Nanobody substitutions against a Myxococcota C_GCAxxG_C_C family protein

One arginine stood out on the target, a C_GCAxxG_C_C family protein from Myxococcota. It sat on a helix where two loops of the starting nanobody met, and it made hydrogen bonds to both.

Target sequence, possibly a single domain: MAESSERALTPDEAAYVAAAREKAFVLYEGAKTPHRSCGIALAETFGVPTPAYQALRRGGITGKGSCGAIRAGEQVLGELLGDPSPTGGVTQGLRDAVSWYQQAWHARMFAGQDKPDVVCDSLVRPHGDFMGPARKAFCTNLAADVAALTAEALCRFATVRPEITRLELG

Starting nanobody: DVQLVESGGGVVQPGGSLRLSCVASGYAFWASTMGWYRQAPGKEREKVAHIGIRGGTEYADSAKGRFTISRDESKNTVYLQMNSLRPEDTAAYYCRAYDHLYREDYWGQGTLVTVSS

Folding the sequences together gives this model.
Amino acid sequence: MAESSERALTPDEAAYVAAAREKAFVLYEGAKTPHRSCGIALAETFGVPTPAYQALRRGGITGKGSCGAIRAGEQVLGELLGDPSPTGGVTQGLRDAVSWYQQAWHARMFAGQDKPDVVCDSLVRPHGDFMGPARKAFCTNLAADVAALTAEALCRFATVRPEITRLELG
Amino acid sequence: DVQLVESGGGVVQPGGSLRLSCVASGYAFWASTMGWYRQAPGKEREKVAHIGIRGGTEYADSAKGRFTISRDESKNTVYLQMNSLRPEDTAAYYCRAYDHLYREDYWGQGTLVTVSS
């Protein structure tokens, strides 16, 4: 199993992952800064342009698509690790990072489920009213946890990774 | 320092219930898969239940339907609700955390559950 062959992160890498998690949490929660939707919170956490992430909100706007945070993690990896030429091939870094990322959220976030249902509506339904605090807390932590996995993928597979910049509060 | 502190063990009659708790500190709780294991005298330690970071669960056949694992991120705590207890459930119960960042296992000191007929 790929997990058993994974190296431990260094303290600096663990701090990077924690910083990414905290930033995504703050951006989604919307208590200290204006609320960002799930995919947008992921993009902003890593400093990538956000307009392409608008359609990932709310499970592809409709609730019937996959969790926008999970999909946004893949897009962030593509932005940062992919060949910038539209005719370039799949870089080895991107191939490895996405493969690892997909295995990690399957195995770590939804243990005991072979094929977890990550459709937005399915994920949020057990948490009551979509506008309620329980669903908001669930999605806040999910976005934060996805940012952590994305950050870990960057630590393991990127030559250079973006700084997690501080939010301006206030 | 990583610490996993179990509580909630004790002596109970067959058919009874107990709730075990494990409070974690000293590492990133959100980065861990948590679990409960047990060891009866003279036997190997065996898995009882696991719970993933976002709540997916897995149970040993002997626990399925009777035990429920859960986690509370706000309290850094994992629980094992044990119902319909049997004498065969008598064991020391251990909390396990697998830290995905450092790839390290952490174990608690255990809490004793005795089901006496």

That arginine was target R108. Numbering runs sequentially along each chain, without an antibody scheme. All structures and binding changes were computed, not measured. Each round began from the best design so far, called the parent.

Round 1 tried Y98->N in the binder's CDR3, where the tyrosine had no consistent target contact. The binder ended up with far worse predicted binding. It could not be placed reliably, perhaps because the ring had supported the loop's shape.

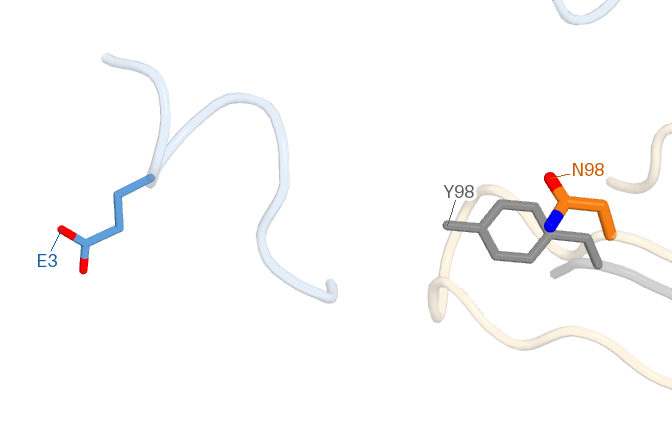
Y98->N with target E3, showing the old side chain in gray, the new one in orange and the target in blue. These views use one predicted model apiece and draw its polar contacts as dashes; the discussion ignores those that don't recur across predictions.

Round 2 combined G56->Y/L101->Q. Binder G56, in CDR2, grazed target M109, F110, A111 and Q113, while L101, in CDR3, lay against target L9 and shared a backbone hydrogen bond with it. Together, the substitutions appeared to strongly disfavor predicted binding. No dependable pose emerged, and either crowding at 56 or polarity at 101 could have been responsible.

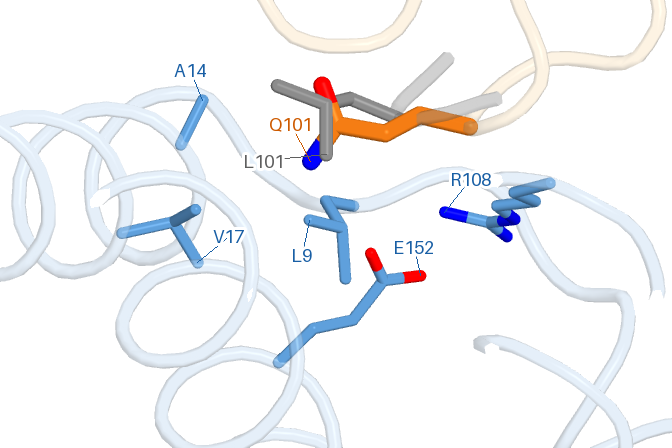
L101->Q with target L9, A14, V17, R108 and E152.

Round 3 made R54->N in CDR2. The arginine had a salt bridge to target D145 and a backbone hydrogen bond to M109, and also touched N141 and L142. Following the substitution, predicted binding was essentially unaltered, and the parent stayed. Asparagine kept only packing against M109 and L142, suggesting that the salt bridge was worth little overall.

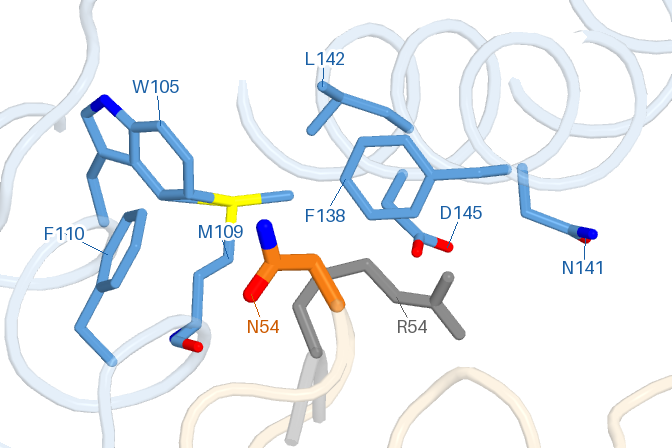
R54->N with target M109, N141, L142 and D145.

Round 4 paired T57->F/L101->S, changing a CDR2 threonine that brushed target A111 and the leucine beside target L9. The computed verdict was much weaker binding. The complex was uncertain; serine may have given up useful nonpolar contact, though the phenylalanine could also have interfered.

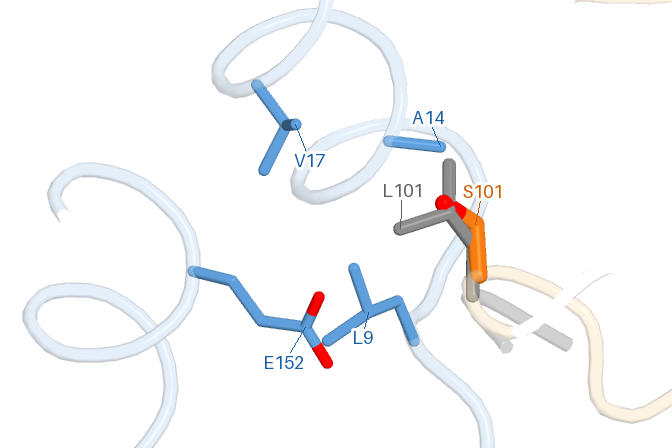
L101->S with target L9, A14, V17 and E152.

Round 5 tried R54->K/L101->I, at the binder's contacts with target D145 and L9. The binder ended up binding far worse in the prediction, with no trustworthy pose. Charge and hydrophobicity were conserved, so shape may have mattered, such as isoleucine's branching next to a hydrogen-bonded backbone.

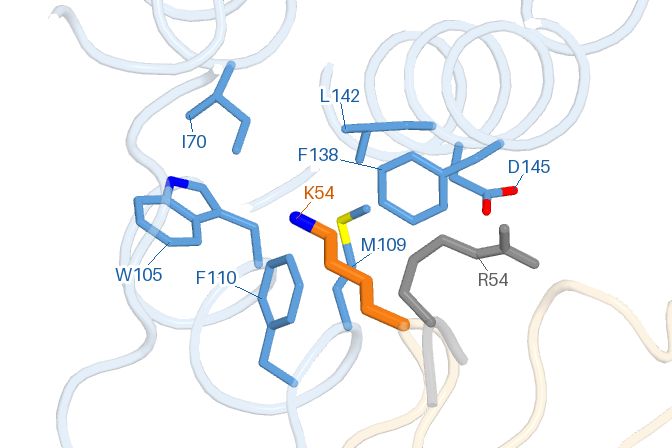
R54->K laid onto the parent's pose, with target M109, L142 and D145.

Round 6 made Y102->R, replacing a CDR3 ring that rested on target L9 and A14. Taken on its own, it appeared to sharply disfavor modelled binding. No clear placement remained, and a flexible, charged side chain probably suited that nonpolar patch poorly.

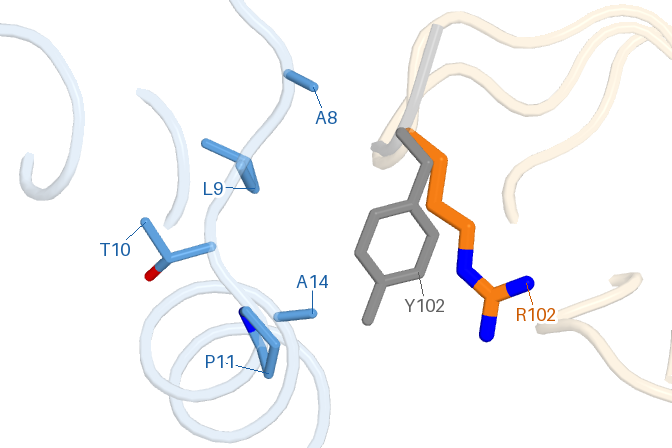
Y102->R with target A8, L9, P11 and A14.

Round 7 tested Y98->H, at the CDR3 position without a regular target contact. Following it, predicted binding was enhanced, and this design became the parent. Histidine made no lasting contact either, so the contacts did not explain the gain. Given the asparagine result, a ring here may have helped organize the loop.

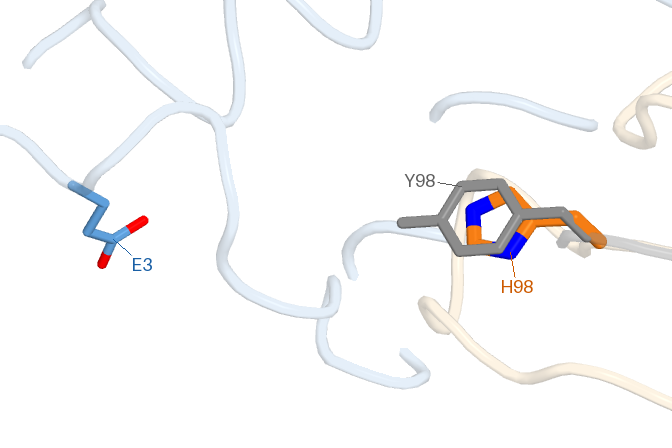
Y98->H with target E3.

Round 8 combined Y102->W/R103->E in CDR3. Binder Y102 touched target A14, while R103 lay along target E6 and A8 and hydrogen-bonded to the S5 backbone, near the positive R108 and R156. The verdict was a large predicted loss. Without a reliable pose, the larger ring and repulsion between the new glutamate and target E6 were both possible causes.

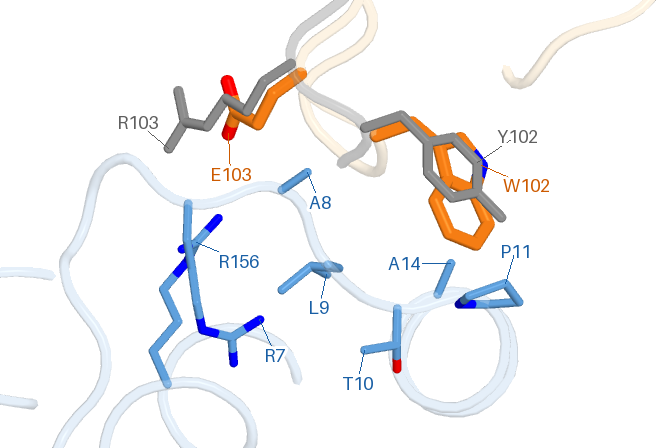
Y102->W/R103->E laid onto the parent's pose, with target R7, A8, L9, A14 and R156.

Round 9 made I53->G/R54->W in CDR2. Binder I53 leaned on target R108 and M109, and R54 formed the salt bridge to target D145. The binder ended up with better predicted binding, and both substitutions were carried forward.

The tryptophan nestled among target I70, W105, M109, F110, L142 and V146, hydrogen-bonded to D145 and retained the backbone bond to M109. Glycine lost the isoleucine's packing but kept its backbone bond to target R108. An indole offers a broad nonpolar face and an NH donor, which plausibly suited a greasy pocket with an acidic residue beside it. Glycine may have made room, but neither substitution was tested alone.

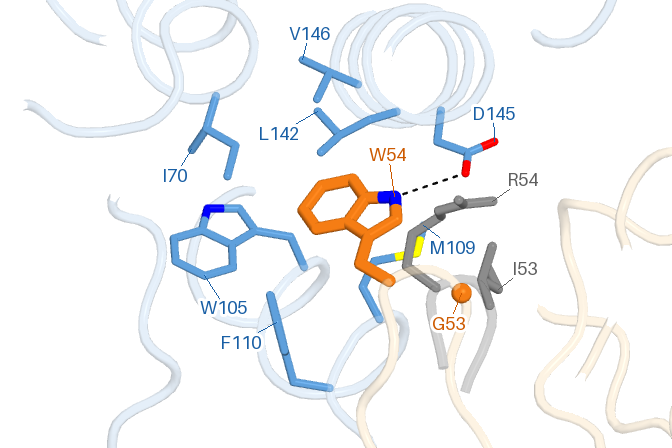
I53->G/R54->W with target I70, W105, M109, F110, L142, D145 and V146.

Round 10 tried G53->I/W54->L, changing that same glycine by target R108 and the tryptophan in the pocket. As a pair, they appeared to heavily disfavor predicted binding. Isoleucine packed against target R108, M109 and D145, but leucine reached only M109 and L142 and made neither of the tryptophan's hydrogen bonds. Extra packing at 53 apparently could not make up for an emptier pocket.

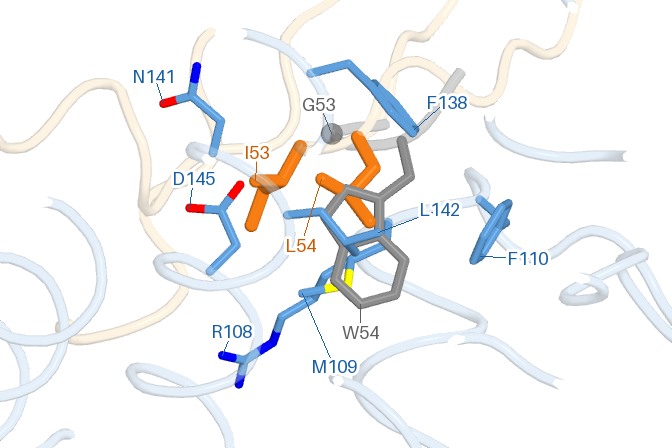
G53->I/W54->L with target R108, M109, F110, L142 and D145.

Round 11 paired G56->R/Y102->N. Binder G56 now shared a backbone hydrogen bond with target M109, and Y102 still sat on target A14. Afterward, computed binding was greatly reduced. No convincing complex formed; arginine may have strained the CDR2 turn, or asparagine may have covered A14 poorly.

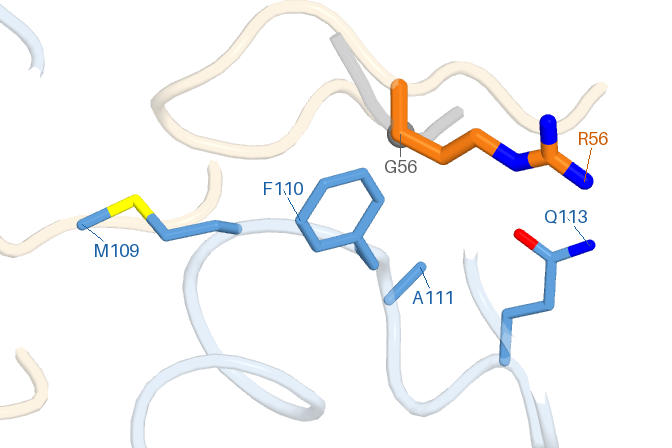
G56->R with target M109, F110, A111 and Q113.

Round 12 tested W30->Y/Y102->L. Binder W30, in CDR1, spanned target V17, A18, R21 and A148, while Y102 met target A14. The verdict was far weaker predicted binding. The smaller Y30 kept only R21 and A148, and L102 merely skimmed target A8 and L9. Binder L101 gained contact with target E152, but G53 lost its backbone bond to target R108. Reduced aromatic coverage at either substituted position was a likely cause.

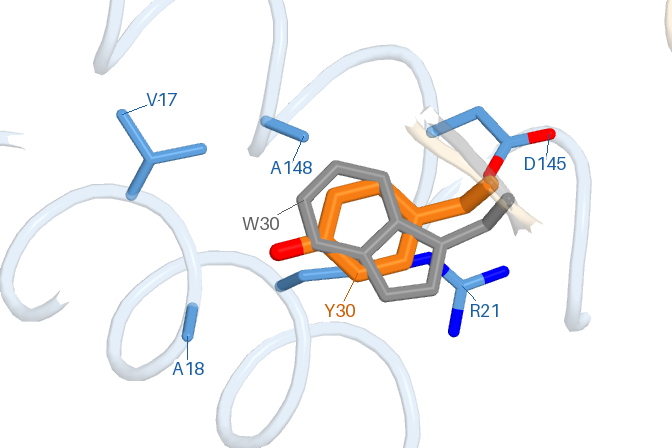
W30->Y with target V17, A18, R21 and A148.

Round 13 made L101->H/Y102->D, replacing the binder residues against target L9 and A14. The design ended up with much poorer expected binding and no settled pose. Two polar side chains, one of them charged, probably mismatched this nonpolar stretch.

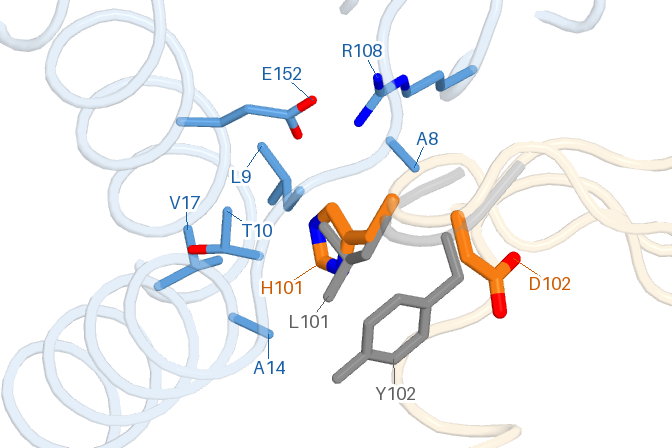
L101->H/Y102->D with target L9, A14, V17 and E152.

Round 14 combined R103->K/D105->Y in CDR3. Binder R103 ran along target E6, R7 and A8 and hydrogen-bonded to the E6 backbone, while binder D105 had no persistent contact. Together, the substitutions appeared to favor predicted binding, giving a new parent.

Lysine kept the packing and formed a salt bridge with target E6, although it sat near the like charges of R108 and R156. Binder Y105 made no steady contact, and binder T33 gained a hydrogen bond to the target R108 backbone. The salt bridge may have helped, but an indirect effect of the tyrosine could not be separated from it.

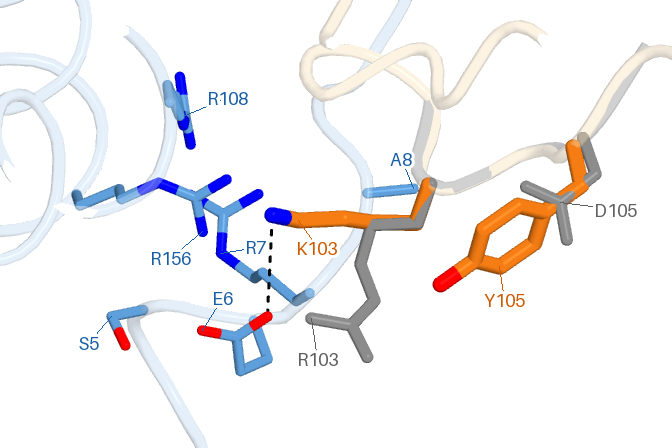
R103->K/D105->Y with target E6, R7, A8, R108 and R156.

Round 15 tried G56->L/L101->R, at binder residues whose backbones bonded to target M109 and L9, respectively. Following these substitutions, modelled binding fell steeply. The binder's placement was unresolved, and bulk at 56 or charge at 101 might have disrupted those close approaches.

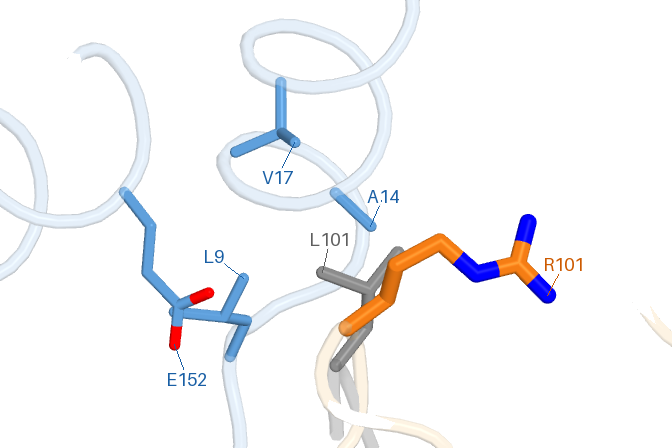
L101->R with target L9, A14, V17 and E152.

Round 16 made T57->V, where the binder's backbone hydrogen-bonded to target Q113. Predicted binding held about steady, and the parent was retained. Valine kept that bond, suggesting that the threonine hydroxyl was dispensable.

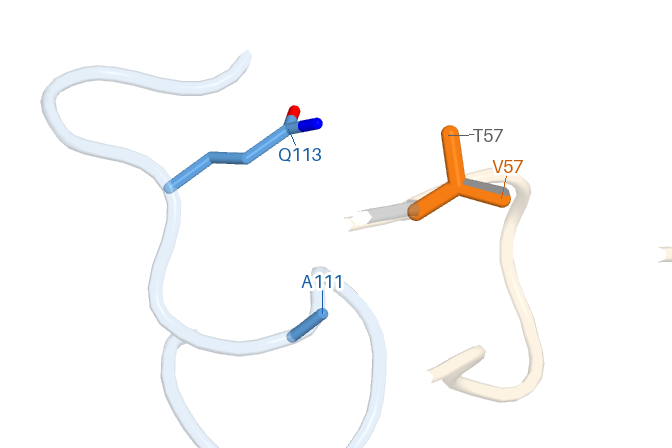
T57->V with target A111 and Q113.

Round 17 paired G53->M/K103->G. In this parent, binder G53 bonded to the target M109 backbone, and K103 paired with target E6 while touching R7 and A8. The binder ended up far worse in predicted binding, with no credible pose. Crowding beside binder W54 or loss of the lysine's contacts could each have contributed.

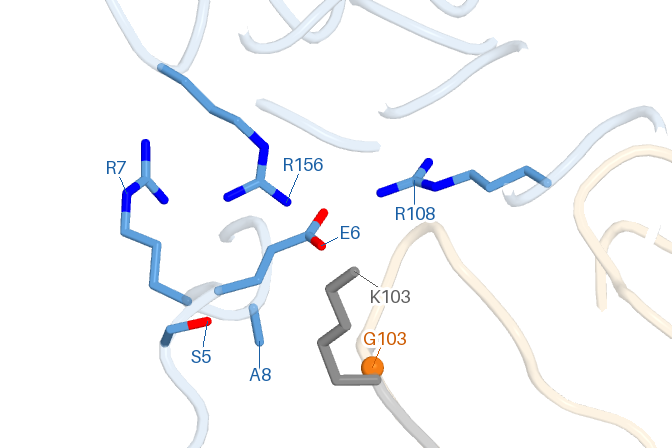
K103->G with target E6, R7, A8, R108 and R156.

The best design came from round 14 and carried I53->G/R54->W/Y98->H/R103->K/D105->Y. It was predicted to bind far better than the start, with moderate confidence in its modelled interface.

Final sequence: DVQLVESGGGVVQPGGSLRLSCVASGYAFWASTMGWYRQAPGKEREKVAHIGGWGGTEYADSAKGRFTISRDESKNTVYLQMNSLRPEDTAAYYCRAHDHLYKEYYWGQGTLVTVSS

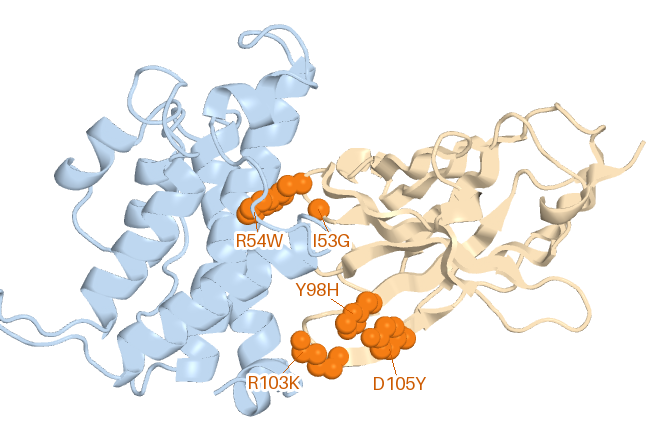
The whole final complex, with the target pale blue, the binder pale orange and side chains that differ from the start as orange spheres.

Overall, the predictions favored a tryptophan at binder position 54, filling the pocket around target W105, M109 and L142 and hydrogen-bonding to D145. They favored flanking glycines at 53 and 56, whose backbones met target M109, and accepted threonine or valine at 57. Elsewhere they favored binder W30 across target V17, A18, R21 and A148, L101 against target L9, and Y102 on target A14. Binder H100 rested on target R108 but was never varied. Histidine was preferred at 98 without direct contact, and K103 beside target E6 was favored together with Y105.

The predictions argued against asparagine at binder position 98 and arginine at 102, each tested alone. They also disfavored every variant that replaced L101 or Y102, enlarged G56, shrank W30 or W54, or removed the positive charge at 103, although those warnings came mostly from paired substitutions.